Q: The target is a PIN domain-containing protein from Alphaproteobacteria: MRLLLDTHALLWWLNDDEKLGNHARGLIGDPENDVLVSAVSLWEITVKLRIGKLDADIGEILAVLPDQGFDRLDITDAHLVALTALPLHHRDPFDHLLMAQAVAEGAHFVSQDQNVALYGIPFVTCSDPVVS

The starting binder is a nanobody: QLQLVESGGGLVQAGGSLRLSCTASGFTNAMGWFRQGPGKEREFVASISRRGRFIYYADSVKGRFTISRDNAKNTLYLQMNSLKSEDTAVYYCAAPGEISYPISLTAPRVSYWGKGTRVTVSS

Co-folded model of the target and the binder:
């Protein structure tokens, strides 16, 4: 299957964080799956670094990404067109563009954000079903 | 405030071994060990990610020291083998803040330090 990581799913994977449960880890780590990392997530990280909402080293993140077996995803015109068709259930422009990319790329969106269910798109929750 | 308490320091002969422990009072993401020798600046020794997928060592300790953790006990370990007199230092347990996502734990990313445990290597 194809998976597009939201920004926290990416950070949790790279930090080996328990908030990314065993089911999601199994999918992301399975070499049969195509895992996409969007430029939108890297942009969100840099925005949050600048405003003090996150502490990370973007250079370190960029240095380790090639070793994860992930495909990098740029923003395309098709992604922007898909964004115009998404409903507006919450106010998170990073999530909106990431979900639009997931739809356009035929990918499951990997996220813990409870609002994703409202969009009716294929998705995978980060936590395990019986443990959050 | 997160509390970090080290133990296991002591006097050991060169070539000997020691195991340091650090107990955290709550959740920690990455954790690490730093040390400060006499008259020296505090320096990085080793770090480990939450589930152990990323492990880093200073060049001076590679192959001799092993970092590990037991998350069920909130405990970090440092197994020190083939000890040298240059390893004489106060060893500090370190952890990042809650909004911090370090892949390797460096001193600027540390928010919580332990009190330290002294290791003395005699010749």
């Amino acid at each position: 299957m194809r998976l597009l990581l939201d920004t926290h799913a990416l950070l949790w994977w790279l930090n080996d964080d328990e908030k990314l449960g065993n089911h999601a880890r199994g999918l992301i780590g399975d070499p049969e799956n195509d895992v996409l990392v969007s430029a939108v997530s890297l942009w969100e990280i840099t925005v949050k670094l600048r405003i003090g909402k996150l502490d990370a080293d973007i250079g370190e993140i960029l240095a380790v990404l090639p070793d994860q077996g992930f495909d990098r995803l740029d923003i395309t015109d098709a992604h922007l067109v898909a964004l115009t068709a998404l409903p507006l259930h919450h106010r998170d422009p990073f999530d909106h563009l990431l979900m639009a990319q997931a739809v356009a790329e035929g990918a499951h969106f990997v996220s813990q954000d409870q609002n994703v269910a409202l969009y009716g798109i294929p998705f995978v929750t980060c936590s395990d079903p019986v443990v959050s | 405030q997160l509390q970090l308490v080290e133990s296991g320091g002591g006097l050991v002969q060169a070539g000997g071994s020691l195991r340091l422990s650090c107990t955290a009072s709550g959740f920690t993401n990455a954790m690490g060990w730093f040390r400060q020798g006499p008259g020296k600046e505090r320096e990085f020794v080793a770090s480990i990610s939450r589930r152990g997928r990323f492990i880093y060592y200073a060049d001076s300790v590679k192959g001799r020291f092993t970092i590990s953790r037991d998350n069920a006990k909130n405990t970090l370990y440092l197994q020190m083998n083939s000890l040298k007199s240059e390893d004489t230092a106060v060893y500090y347990c370190a952890a990042p803040g809650e909004i911090s996502y370090p892949i390797s734990l460096t001193a600027p990313r540390v928010s919580y330090w332990g009190k330290g445990t002294r290791v003395t290597v005699s010749s």

Where do they meet?

A: The target offers a helical surface including Leu11, Trp12, Trp13, Leu14, Glu60, Ile61 and Val64, along with two acidic loops, Asp16 to Lys19 and Leu54 to Asp57. Numbering is sequential along each chain, with no antibody scheme. Every structure and binding outcome here is computed rather than measured.

Q: What does Arg53Ser/Ile103Leu do to the binder?

A: Arg53 hydrogen-bonds to target Trp13 and Asp16, while Ile103 rests against target Leu14, Glu60, Ile61 and Val64. The pair is predicted to diminish binding. No reliable pose emerges, and neither swap can be blamed alone.

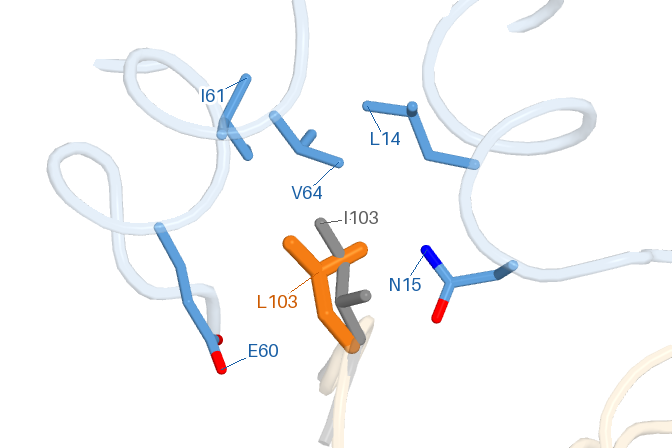
Ile103Leu is shown with the old side chain gray, the new one orange, and target residues including Leu14, Ile61 and Val64 blue. The close-ups each come from a single predicted structure, whose polar contacts are dashed; the text goes by what most predictions agree on, which may be fewer bonds.

Q: And Tyr101Lys?

A: Tyr101 lies against target Leu11, Trp12, Asn15 and Leu54, its backbone bonding to that of Asp55. Computed binding goes down. The variant's placement is uncertain, but a flexible, charged lysine probably suits this largely nonpolar patch less than a ring does.

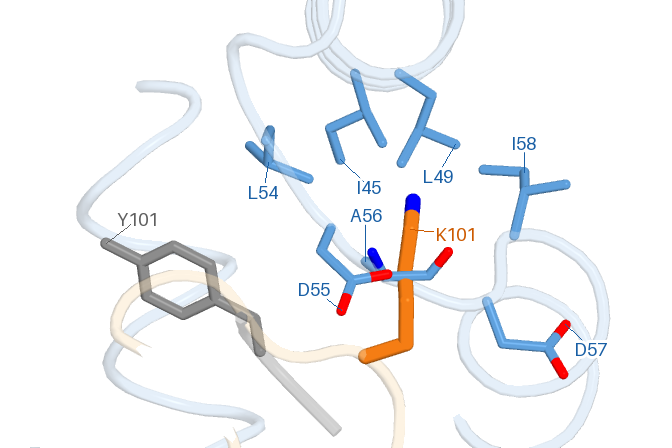
Tyr101Lys is laid onto the earlier design's pose, with target Leu54, Asp55 and Ala56.

Q: How about Ser100Asn/Tyr101His?

A: Ser100 hydrogen-bonds to target Asp55, next to where Tyr101 covers its patch. Computed binding drops steeply, leaving no dependable contacts to read. The smaller, more polar histidine may cover the patch poorly, though the asparagine could also contribute.

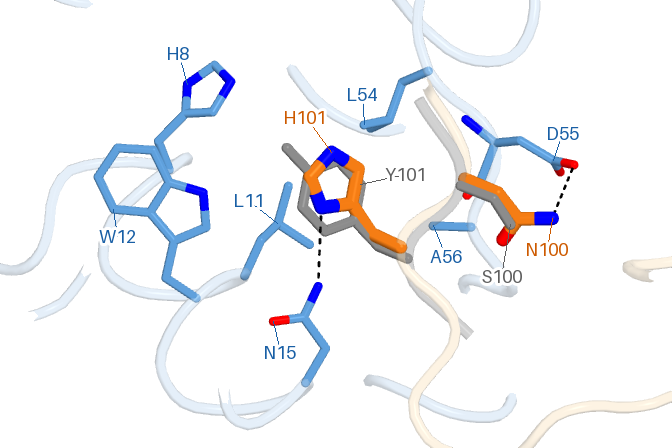
Ser100Asn/Tyr101His appears with target Leu11, Trp12, Asn15, Leu54 and Asp55.

Q: What happens with Tyr101Asn/Ile103Tyr?

A: Both original residues meet nonpolar target groups, around Leu11 and Leu14 respectively. This variant is predicted to diminish binding greatly, and its pose is unresolved. It may leave one patch bare while crowding the other.

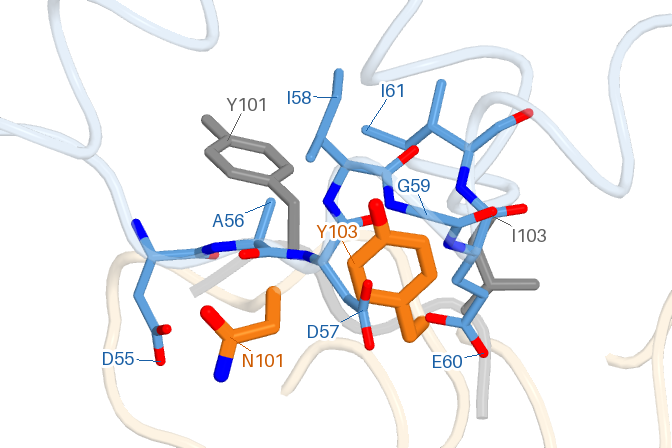
Tyr101Asn/Ile103Tyr is overlaid on the earlier design's pose, beside target Asp55 through Ile61.

Q: What about Ile103Thr alone?

A: Ile103 sits among target Leu14, Ile61 and Val64. With threonine, computed binding falls sharply, and the start remains the best design so far. There is no trustworthy pose, but since both residues are beta-branched, lost nonpolar bulk and an added hydroxyl are the likely causes.

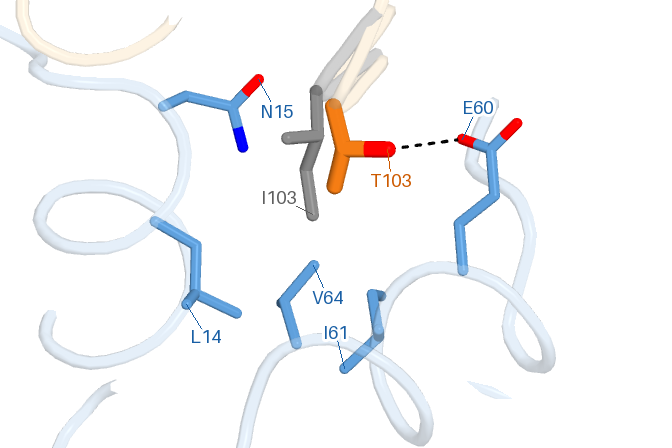
Ile103Thr is drawn with target Leu14, Glu60, Ile61 and Val64.

Q: How does Ala30Lys fare?

A: Ala30 has no consistent contact with the target. The swap is predicted to boost binding and is carried forward. Lys30 only grazes target Asn15, while binder Ile103 loses contact with target Ile61, and binder Arg109 with target Asp57. These changes do not explain the gain.

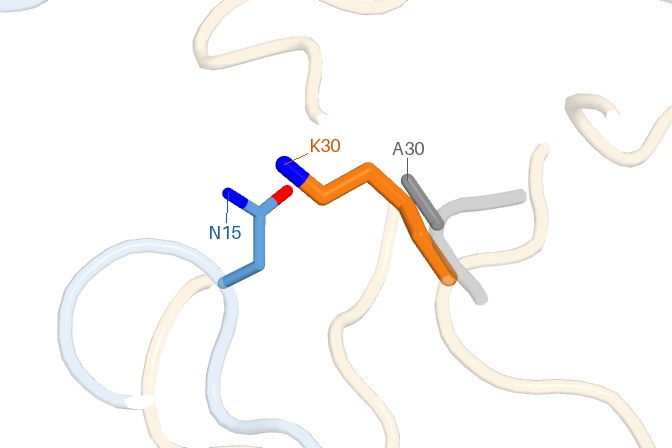
Ala30Lys is shown beside target Asn15.

Q: What does Ile99Gly do on that background?

A: Ile99 leans on target Lys53 and Leu54 and shares a backbone hydrogen bond with Asp55. Computed binding is essentially unchanged, so the swap is not kept. Gly99 merely brushes target Leu54 and Asp55, while binder Tyr101 gains a hydrogen bond to target Trp12. The isoleucine may add little, or the new bond may offset its loss.

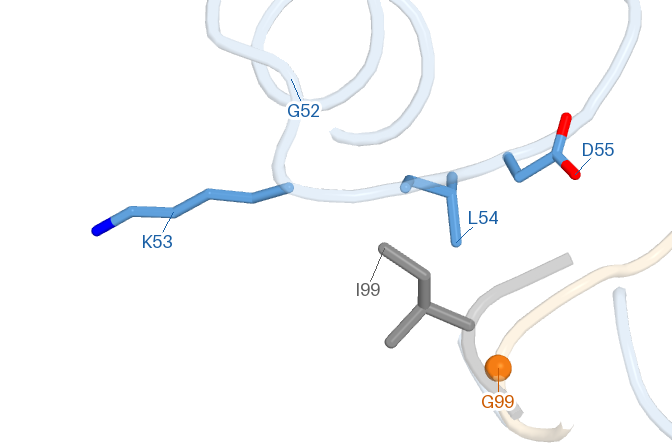
Ile99Gly appears with target Gly52 through Asp55.

Q: And Ser104Arg/Arg109Phe?

A: Ser104 hydrogen-bonds to target Glu60, and Arg109 forms a salt bridge with target Asp55. Computed binding goes up, so both swaps join Ala30Lys in the best design so far.

Arg104 makes a salt bridge with target Glu60, and Phe109 lies along target Asp55, Ala56 and Asp57. Elsewhere, binder Lys30 hydrogen-bonds to target Asn15, binder Arg53 pairs with the charge of target Asp16, and binder Phe54 reaches target Gln68, although Ile103 loses its backbone bond to target Glu60. Charge pairing and ring packing could both help, but their shares cannot be separated.

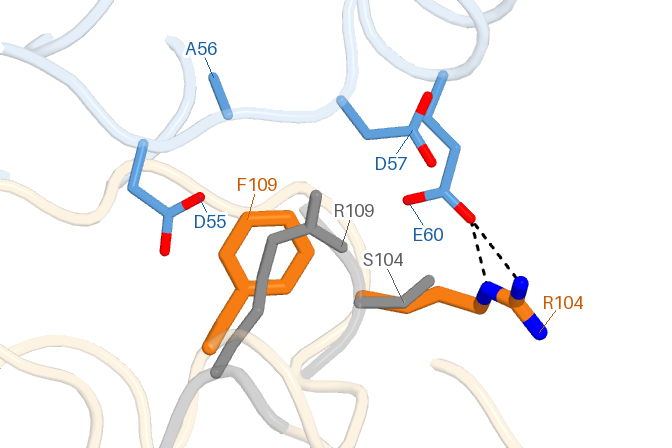
Ser104Arg/Arg109Phe is shown with target Asp55, Ala56, Asp57 and Glu60.

Q: What comes of Phe54Tyr/Phe109Tyr?

A: Binder Phe54 touches target Leu14 and Gln68, and Phe109 covers target Asp55 to Asp57. Adding the two hydroxyls is predicted to diminish binding substantially. Tyr54 trades target Gln68 for Asp16, and Tyr109 hydrogen-bonds to the target backbone at Ala56 and Asp57. Meanwhile, binder Arg53 loses its bond to target Trp13 and its salt bridge with Asp16. Accommodating one or both hydroxyls may cost more than the new bonds return.

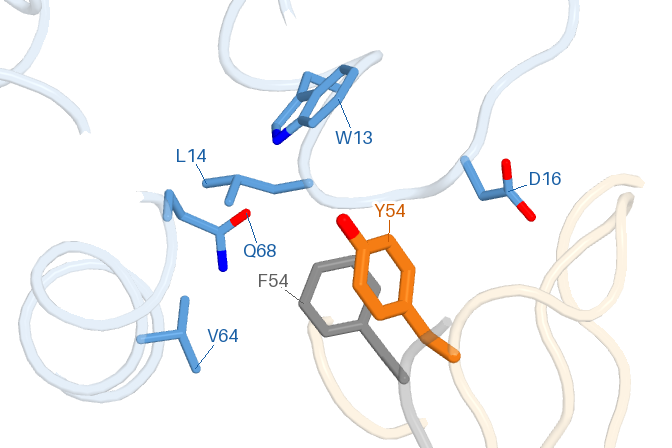
Phe54Tyr is drawn with target Trp13, Leu14, Asp16 and Gln68.

Q: How about Arg51Tyr/Tyr101Ser?

A: Arg51 contacts target Asp16 and the like-charged Arg25, while Tyr101 covers the patch around target Leu11. Computed binding goes far down. Tyr51 adds contact with target Glu18, but binder Arg50 loses its salt bridge there, and Ser101 keeps only the backbone bond to target Asp55. These losses probably outweigh any relief from charge repulsion.

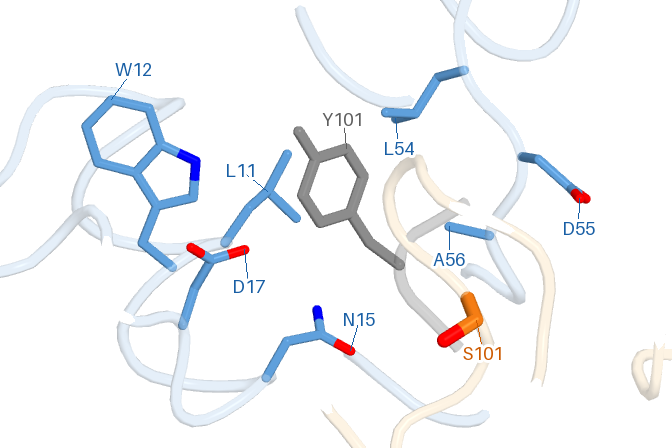
Tyr101Ser appears with target Leu11, Trp12, Asn15, Leu54 and Asp55.

Q: What about Tyr101Phe/Phe109Ser?

A: Tyr101 meets target Leu11, Trp12, Asn15 and Leu54, and Phe109 spans target Asp55 to Asp57. A large fall in computed binding follows. Phe101 keeps its contacts except Trp12, whereas Ser109 scarcely reaches Asp55. Losing the ring at 109 is a plausible cause, though the missing tyrosine hydroxyl may matter too.

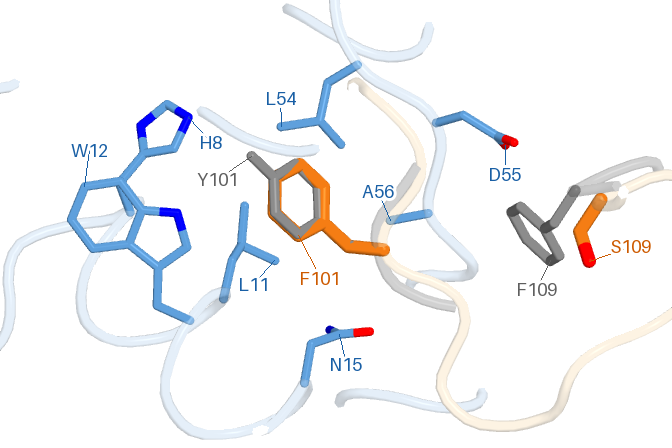
Tyr101Phe/Phe109Ser is shown with target Leu11, Trp12, Leu54, Asp55 and Ala56.

Q: And Ile103Asn?

A: In the best design so far, Ile103 nestles against target Leu14, Glu60, Ile61 and Val64. Asparagine is predicted to diminish binding severely, and the binder cannot be placed reliably. As with threonine, a polar side chain seems ill suited to these mostly hydrophobic neighbors.

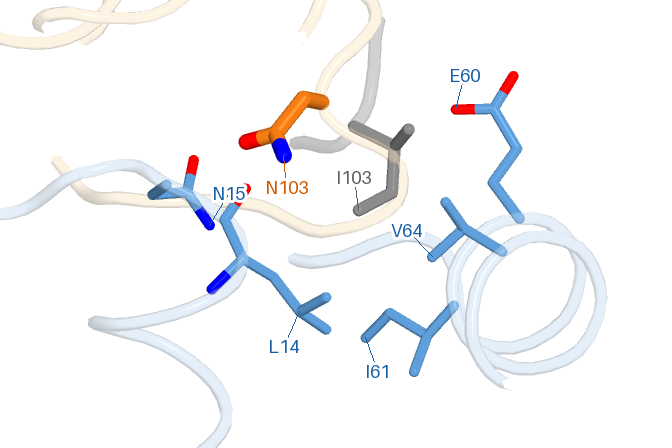
Ile103Asn is laid onto the earlier design's pose, with target Leu14, Ile61 and Val64.

Q: What does Phe27Leu/Ile99Gly do?

A: Phe27 rests on target Glu18, and Ile99 on target Lys53 and Leu54. Together the swaps are predicted to boost binding, and both are kept. Leu27 hardly meets Glu18, and Gly99 retains the backbone bond to target Asp55. Binder Glu98 gains a salt bridge with target Lys19, while Tyr101 loses its packing against target Trp12.

Glycine's flexibility might help its neighbor form that bridge. However, Ile99Gly alone is neutral on an earlier background, so neither swap can take the credit.

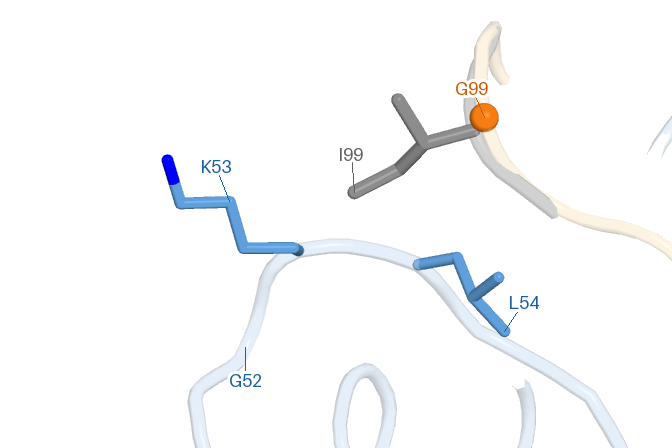
Ile99Gly is drawn with target Gly52, Lys53 and Leu54.

Q: How does Ser49Thr fare?

A: Ser49 touches and hydrogen-bonds to target Asp16. Computed binding goes down. Thr49 keeps both interactions and adds contact with target Asn15, so the contacts offer no clear explanation.

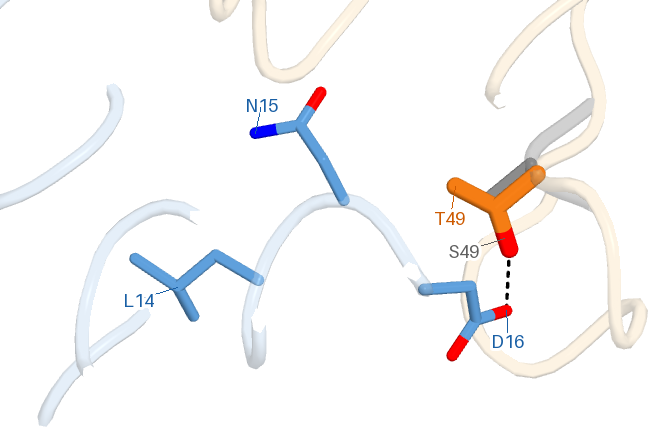
Ser49Thr appears beside target Leu14, Asn15 and Asp16.

Q: What happens with Lys30Ser/Tyr101Ile?

A: Lys30 hydrogen-bonds to target Asn15, and Tyr101 contacts target Leu11, Asn15 and Leu54. The pair is predicted to diminish binding greatly. Ile101 touches the same residues, but Ser30 only skims Asn15. Binder Asn29 also loses its hold on target Asp17, and Glu98 its bridge to target Lys19. The thinner polar network may be responsible, as may a poorer fit without the ring.

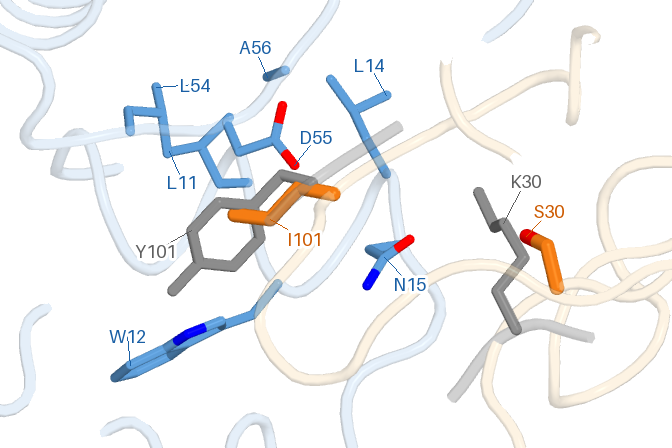
Lys30Ser/Tyr101Ile is shown with target Leu11, Asn15, Leu54 and Asp55.

Q: Which design ranks highest overall?

A: It is Phe27Leu/Ala30Lys/Ile99Gly/Ser104Arg/Arg109Phe, with a confidently modelled interface and computed binding far above the start: QLQLVESGGGLVQAGGSLRLSCTASGLTNKMGWFRQGPGKEREFVASISRRGRFIYYADSVKGRFTISRDNAKNTLYLQMNSLKSEDTAVYYCAAPGEGSYPIRLTAPFVSYWGKGTRVTVSS

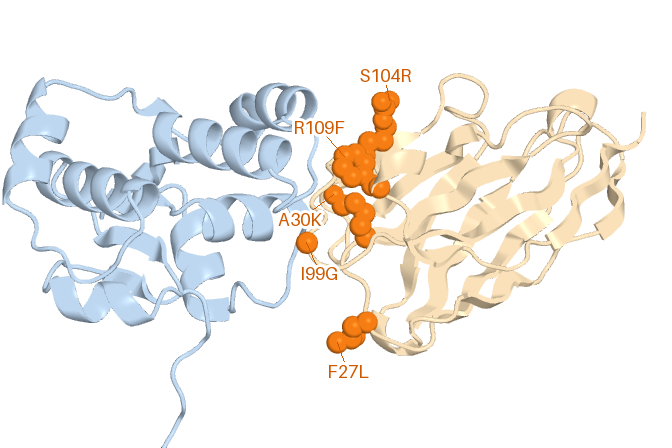
The whole final complex shows the target pale blue and the binder pale orange, with side chains that differ from the start as orange spheres.

Q: What does this target want from a binder?

A: The predictions favor nonpolar packing supported by polar contacts. Binder Ile103 supplies an aliphatic side chain for target Leu14, Ile61 and Val64, and binder Tyr101 a ring for target Leu11, Asn15 and Leu54. Single swaps support both choices. Phenylalanine is favored at binder positions 54 and 109, though only paired swaps speak to that.

Around these, the favored design matches charges: binder Arg50, Arg53 and Arg104 meet target Glu18, Asp16 and Glu60 respectively, and binder Glu98 meets target Lys19. Binder Asn29, Lys30 and Ser49 add hydrogen bonds, while position 99 can hold target Asp55 through its backbone alone.

The predictions argue against small polar residues at binder position 103, lysine at 101, threonine at 49, and tyrosines at 54 and 109 together. They also favor leaving Tyr101 in place, since every variant that replaces it ranks lower.